The target is a tail assembly chaperone from Verrucomicrobiota, or possibly one domain of it.

Target sequence: MNNEQQNMSHFIGGEDVEISKEINGKKTVFVKCLPVRCFAEYASIIDIEVELIALATDLTADQIDSLTPDDSGKIFNKIHELNFEPFTAWLKRKVAANRLKAQAFGIDLPKNTNENNGSLSAEQ

Starting minibinder, 63 residues: MDEDEITYIILIFILFLIKYKFFKDNNPSREERRKFFEKVNENLDDYIFIVIIGYSIYKKLFN

This is the structural model for those sequences.
């Protein structure tokens, strides 16, 4: 199917980042678009450059340690460029759904809602 | 700061605490960490719901 295109962008979404030295025979590192099942981990390490690179690329620990600060920064920035907005959108959807659940239990929420005392249609 | 932003901040803080507790005494492989946080991800709705309820109760008690 994709044998001759054996690159990671074909299996999963992502983009290559140009770097200054060769790793695995090329001057690019493929940065993945993370699946939603990884978003809790992504959030927990969101400020830890080495761990983000390990999560979102196929680089080994030794290869990550060999990156120049500029190359590491480029990869780090690309990771967030691809994943931060999808992560925040996903989190916002989860919070919104759970606030609706809380409203169904009659819990008084801090935002003013119209038609609090409305019909079942208030569950919009 | 609105209530949704407070909820996001509390959730991120809880995730950091879970990471810290899990990793303090362990040397998990990348795969073990991923599996652990996939379980956290599956339970995230429960964490979010508890935070929303807990903050609402806190506001009532301290306002």
């Amino acid at each position: 199917m994709n044998n001759e295109q054996q690159n990671m962008s074909h299996f999963i979404g992502g983009e290559d980042v140009e770097i200054s030295k060769e790793i695995n025979g090329k001057k690019t590192v493929f940065v993945k678009c993370l699946p939603v099942r990884c978003f809790a981990e992504y959030a927990s390490i969101i400020d830890i450059e080495v761990e983000l690179i390990a999560l979102a690329t196929d680089l080994t620990a030794d290869q990550i340690d060999s990156l120049t600060p500029d190359d590491s920064g480029k990869i780090f920035n690309k990771i967030h460029e691809l994943n931060f907005e999808p992560f925040t959108a996903w989190l916002k959807r989860k919070v919104a759904a759970n606030r609706l659940k809380a409203q169904a239990f009659g819990i008084d929420l801090p935002k003013n809602t119209n038609e609090n005392n409305g019909s079942l249609s208030a569950e919009q | 700061m609105d209530e949704d932003e407070i909820t996001y901040i509390i959730l991120i803080f809880i995730l950091f605490l879970i990471k810290y507790k899990f990793f303090k005494d362990n040397n998990p492989s990348r795969e073990e960490r991923r599996k652990f946080f996939e379980k956290v991800n599956e339970n995230l709705d429960d964490y979010i719901f508890i935070v929303i309820i807990g903050y609402s109760i806190y506001k009532k008690l301290f306002n």

The site is mostly helical. One stretch of the target, V36 to L55, mixes small side chains with several acidic ones. Another, W90 to K111, mixes hydrophobic and basic residues and ends in a loop.

All structures and binding outcomes here are computed predictions, not measurements. Each candidate mutates the baseline, meaning the best binder so far.

Binder L11 grazes target L91 and V95, while binder N41 hydrogen-bonds to the target backbone at V36 and A40 and rests against R37 and W90. Does the L11N plus N41K candidate retain less affinity than the baseline?

Prediction: Yes, far less. No reliable bound structure emerges. Losing the asparagine's backbone hydrogen bonds is a plausible cause, but the effects of the two mutations cannot be separated.

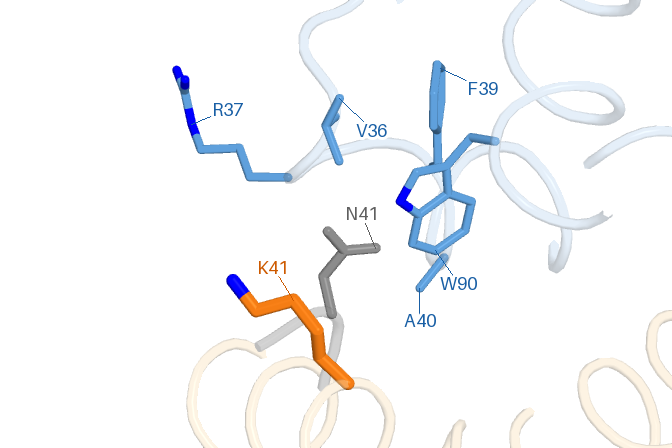
N41K near target V36, R37, A40 and W90, with the old side chain in gray, the new one in orange and target residues in blue. The close-ups each come from a single predicted structure, whose polar contacts are dashed; some don't hold up in repeat predictions, and the text doesn't count them.

Binder I52, on helix 2, lies against target N98 and R99. If I52L were the only change, would binding stay the same?

Prediction: Yes, about the same, so I52 stays. Leucine keeps both contacts, suggesting that a similarly sized hydrophobic side chain can do the job.

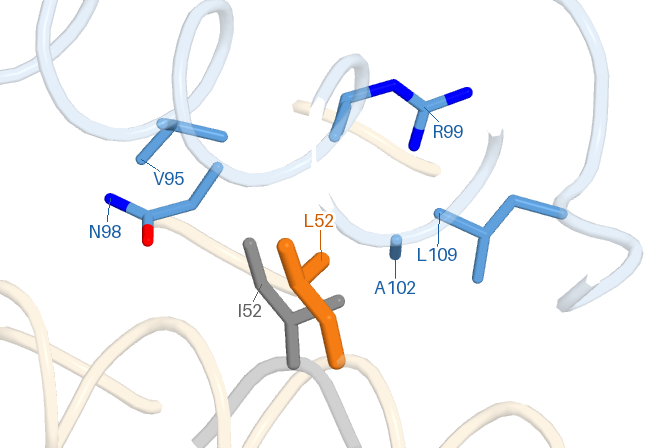
I52L beside target V95, N98 and R99.

On helix 1, binder F16 touches target S44. Is binding gained or reduced with F16K?

Prediction: Gained, and F16K joins the baseline. Lysine still touches target S44, hydrogen-bonds to its backbone and forms a salt bridge with target D47. A flexible, positive side chain probably suits this acidic edge better than an aromatic ring. Nearby, binder K19 trades its hydrogen bond to target S44 for a salt bridge with target E51.

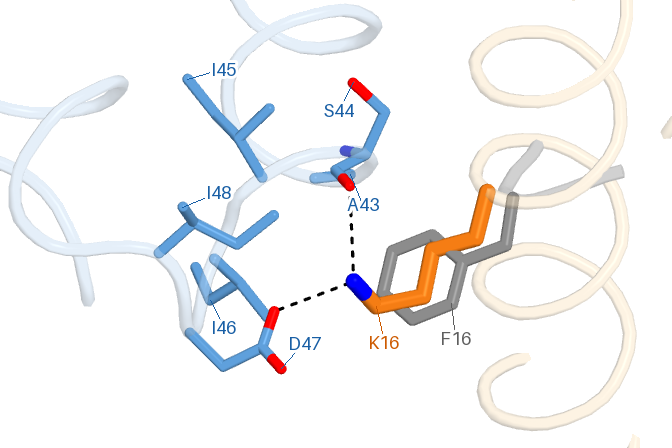
F16K beside target S44, I45 and D47.

Binder I52 now contacts target L109 as well as N98 and R99. How does I52T compare with the baseline in affinity?

Prediction: It falls far short. Threonine only skims target V95, N98 and R99, and binder D45 loses its hydrogen bond to target N98. Since leucine is tolerated, threonine is probably too small or too polar here.

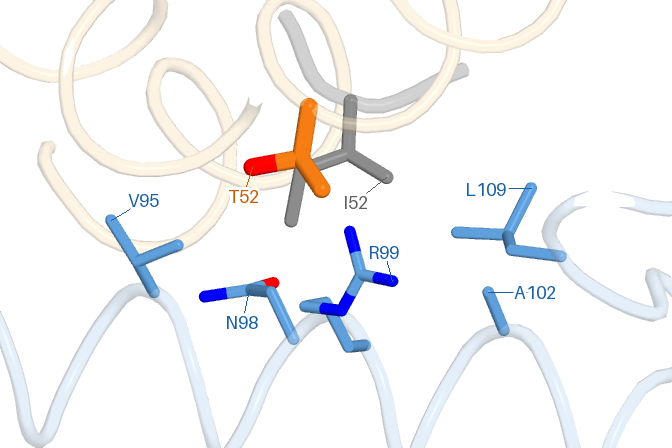
I52T with target V95, N98, R99 and L109.

Binder I48 nestles among target K94, V95 and N98. Does I48E gain or lose affinity?

Prediction: It loses a great deal, and the binder can no longer be placed with confidence. Although the target's lysine might seem a good partner for glutamate, burying a charge in this snug spot likely costs too much.

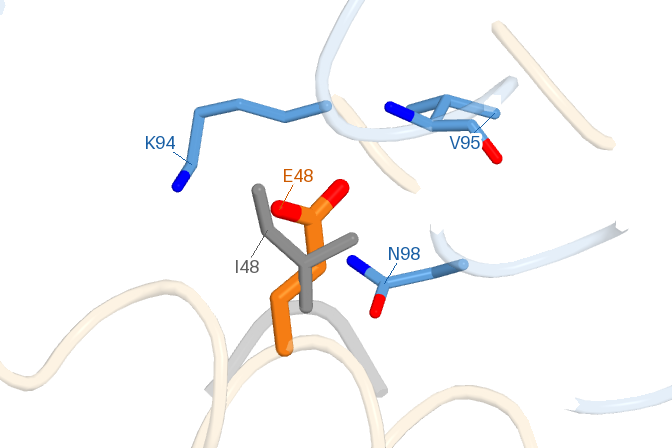
I48E among target K94, V95 and N98.

Binder K19 touches target S44 and I45 and pairs with target E51. Does N19, introduced by K19N, make a better or a worse binder?

Prediction: Neither, and the lysine stays. Asparagine loses the salt bridge and hardly reaches the target, so that charge pair appears dispensable.

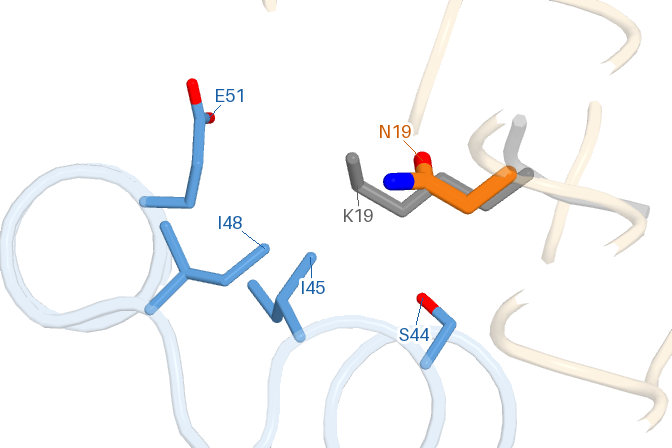
K19N near target S44, I45 and E51.

Near the binder's C-terminus, K59 just brushes target P110. Does K59M retain less affinity than the baseline?

Prediction: No, about the same, and it is not kept. Methionine settles against target P110, as does binder Y55, but these extra peripheral contacts seem to add little.

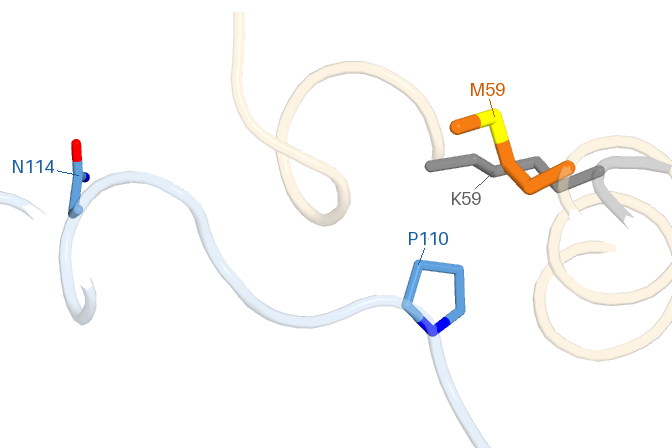
K59M near target P110 and N114.

Binder F37 covers target A40, E41 and S44. With F37M as the only difference, would binding remain the same?

Prediction: No, it would increase, and F37M is carried forward. Methionine contacts target A40 and E41 but no longer S44. The contacts alone do not explain the gain, though a flexible chain may fit more easily than a rigid ring.

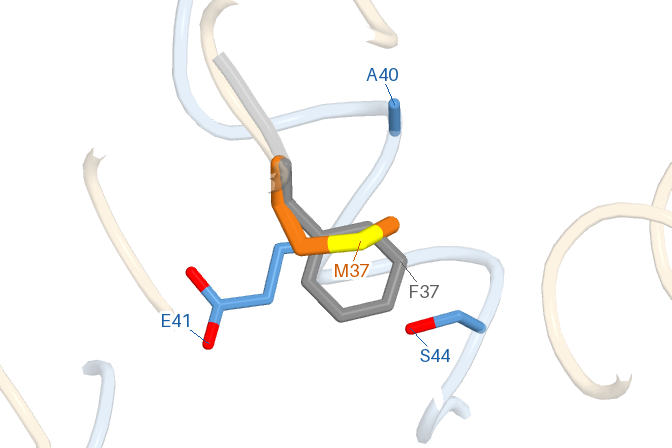
F37M beside target A40, E41 and S44.

Binder L44 leans on target W90 and K94, and binder I48 on target K94, V95 and N98. Is binding gained or reduced with L44I plus I48V?

Prediction: Gained, so both enter the baseline. Each new side chain keeps the same partners, while target E51 now pairs with binder R30 instead of K19. A subtly better hydrophobic fit is possible, but neither mutation can be credited alone.

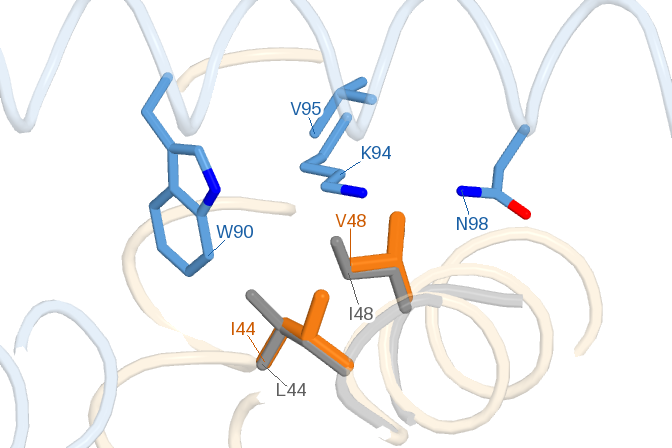
L44I and I48V with target W90, K94, V95 and N98.

Binder E3 forms salt bridges with target R99 and K111, and binder Y8 lies across target L91, K92 and V95. How does the affinity of E3P plus Y8V compare with the baseline's?

Prediction: It falls short. Proline makes neither salt bridge, and valine keeps only target L91. The lost charge pairing, the reduced packing or both could be responsible.

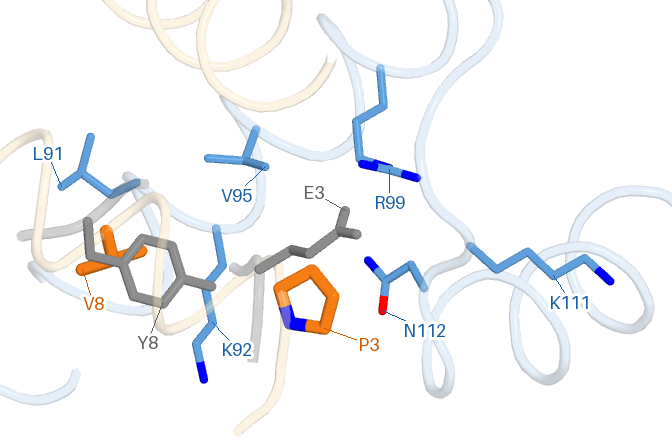
E3P and Y8V with target L91, K92, V95, R99 and K111.

Binder K16 engages the backbone of target S44 and the charge of target D47. Does the reversal K16F gain or lose affinity?

Prediction: It loses affinity. Phenylalanine makes only glancing contact with target S44, without the hydrogen bond or salt bridge. This supports the idea that those polar interactions explain lysine's advantage.

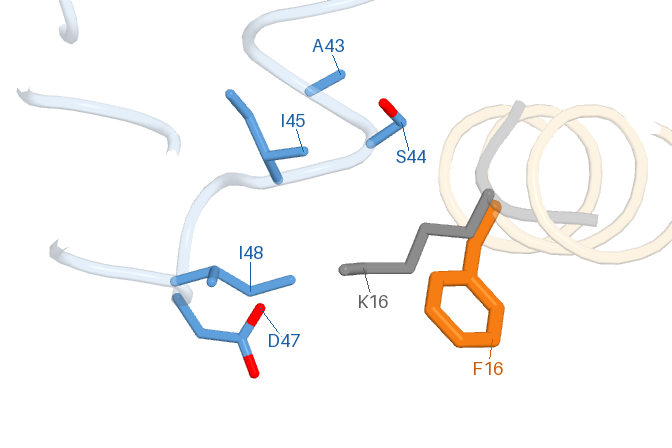
K16F beside target S44, I45 and D47.

In the current baseline, binder K59 has no lasting contact with the target. Does K59E make the binder better or worse?

Prediction: Neither, so the baseline stands. Glutamate rests against target P110, while binder D4 loses its salt bridge to target R99. The charge at binder position 59 seems to matter little.

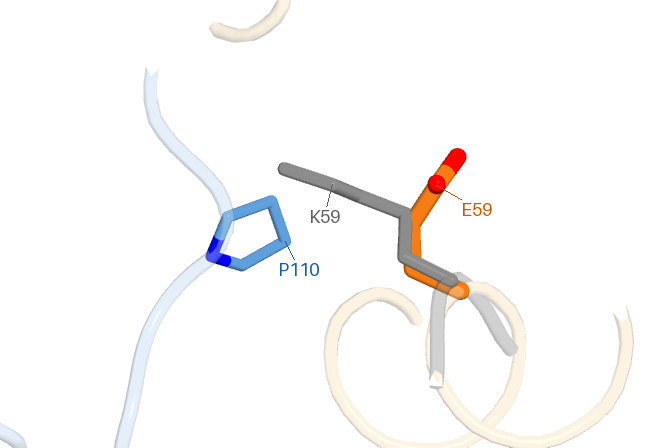
K59E beside target P110.

Binder I6, like K59, lacks a consistent partner on the target. Does I6A plus K59E retain less affinity than the baseline?

Prediction: No, roughly the same, and neither is adopted. Alanine finds no partner either, and glutamate again meets target P110. Binder E3 loses its pairing with target R99 at no apparent cost.

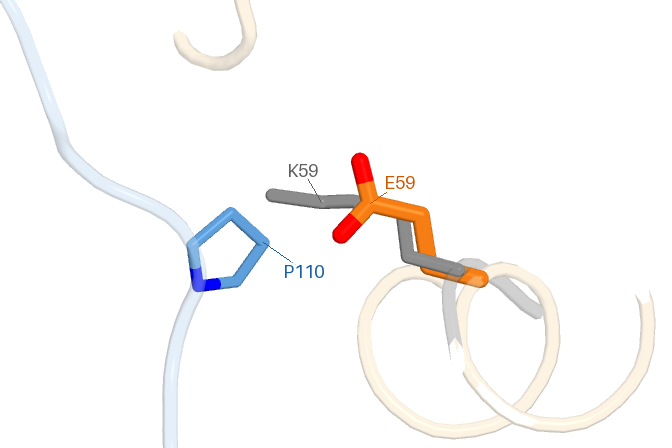
K59E, from the I6A plus K59E candidate, beside target P110.

Binder Y20 and D25, both on helix 1, do not regularly touch the target. If Y20D and D25K were the only changes, would binding stay the same?

Prediction: Yes, essentially, and the baseline is unchanged. The replacements also stay off the interface, which likely explains why such different chemistry is tolerated.

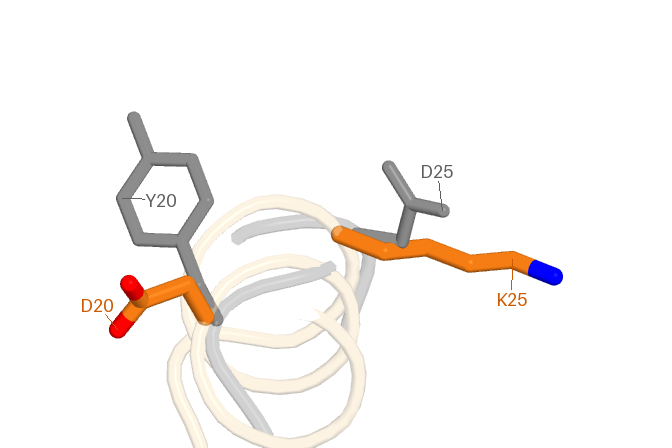
Y20D and D25K, with no target residue close enough to draw.

Binder S56 lightly touches target I107 and D108. Is binding gained or reduced with S56A?

Prediction: Neither, and serine stays. Alanine skims target D108, L109 and P110, and a few contacts shift elsewhere. The hydroxyl appears unnecessary beside this loop.

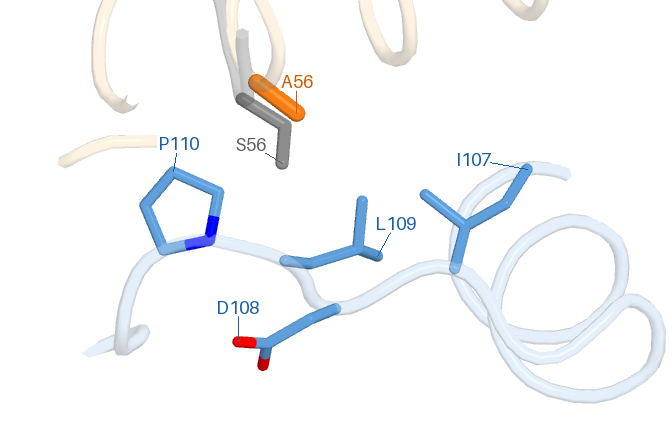
S56A near target I107, D108, L109 and P110.

Binder L11 only just reaches target L91. How does L11T compare with the baseline in affinity?

Prediction: It matches closely and is not kept. Threonine's contact is equally faint, while binder I12 picks up target F87 and binder N41 regains target W90. This tolerance hints that N41K drove the first candidate's loss, although threonine cannot stand in for a test of L11N.

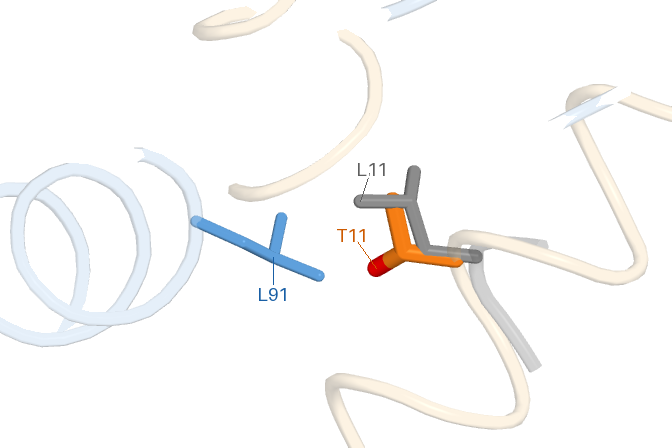
L11T beside target L91.

Binder T7 sits against target V95, a helical turn from binder L11 and its faint contact with target L91. Does T7I plus L11T gain or lose affinity?

Prediction: Neither, it is about unchanged. Isoleucine keeps the contact with target V95, and threonine still grazes target L91. Extra hydrophobicity at binder position 7 seems to bring no benefit.

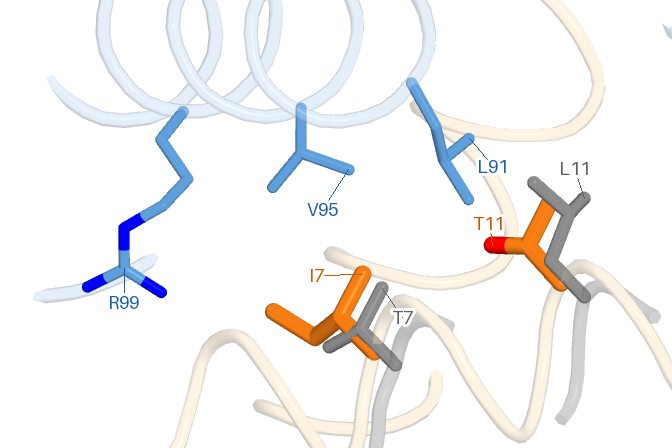
T7I and L11T with target L91, V95 and R99.

The best design overall carries F16K, F37M, L44I and I48V, and is predicted to bind far better than the start, with a confidently modelled interface.

Final sequence: MDEDEITYIILIFILKLIKYKFFKDNNPSREERRKFMEKVNENIDDYVFIVIIGYSIYKKLFN

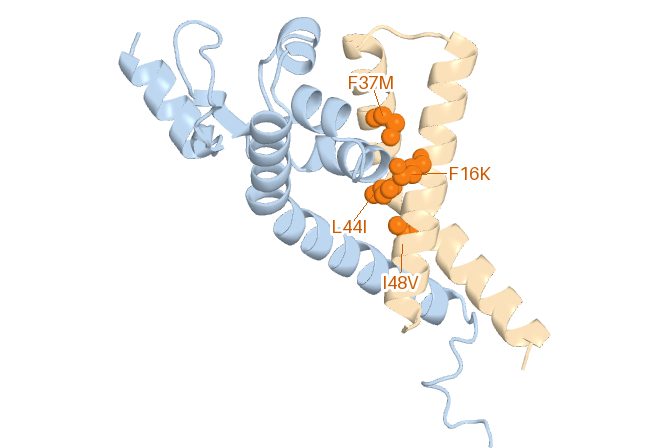
The final complex, with the target in pale blue, the binder in pale orange and the side chains that differ from the start as orange spheres.

So what does this target want? The predictions favor hydrophobic side chains at binder positions 44, 48 and 52, facing the target helix that carries W90, K94, V95, N98 and R99. Isoleucine at 44 with valine at 48 is the best pairing tried, and 52 accepts isoleucine or leucine. Glutamate at 48 and threonine at 52 are the clearest things to avoid.

On the acidic stretch, the predictions favor lysine at binder position 16, reaching target S44 and D47, and methionine at binder position 37, over target A40 and E41. Phenylalanine does less well in both places. They also favor keeping binder N41 for its hydrogen bonds to the target backbone, along with the binder's acidic E3 and aromatic Y8, though that evidence comes only from paired mutations. Binder positions 6, 7, 11, 19, 20, 25, 56 and 59 each accept at least one substitution with little predicted effect, so they look like the places with the most freedom.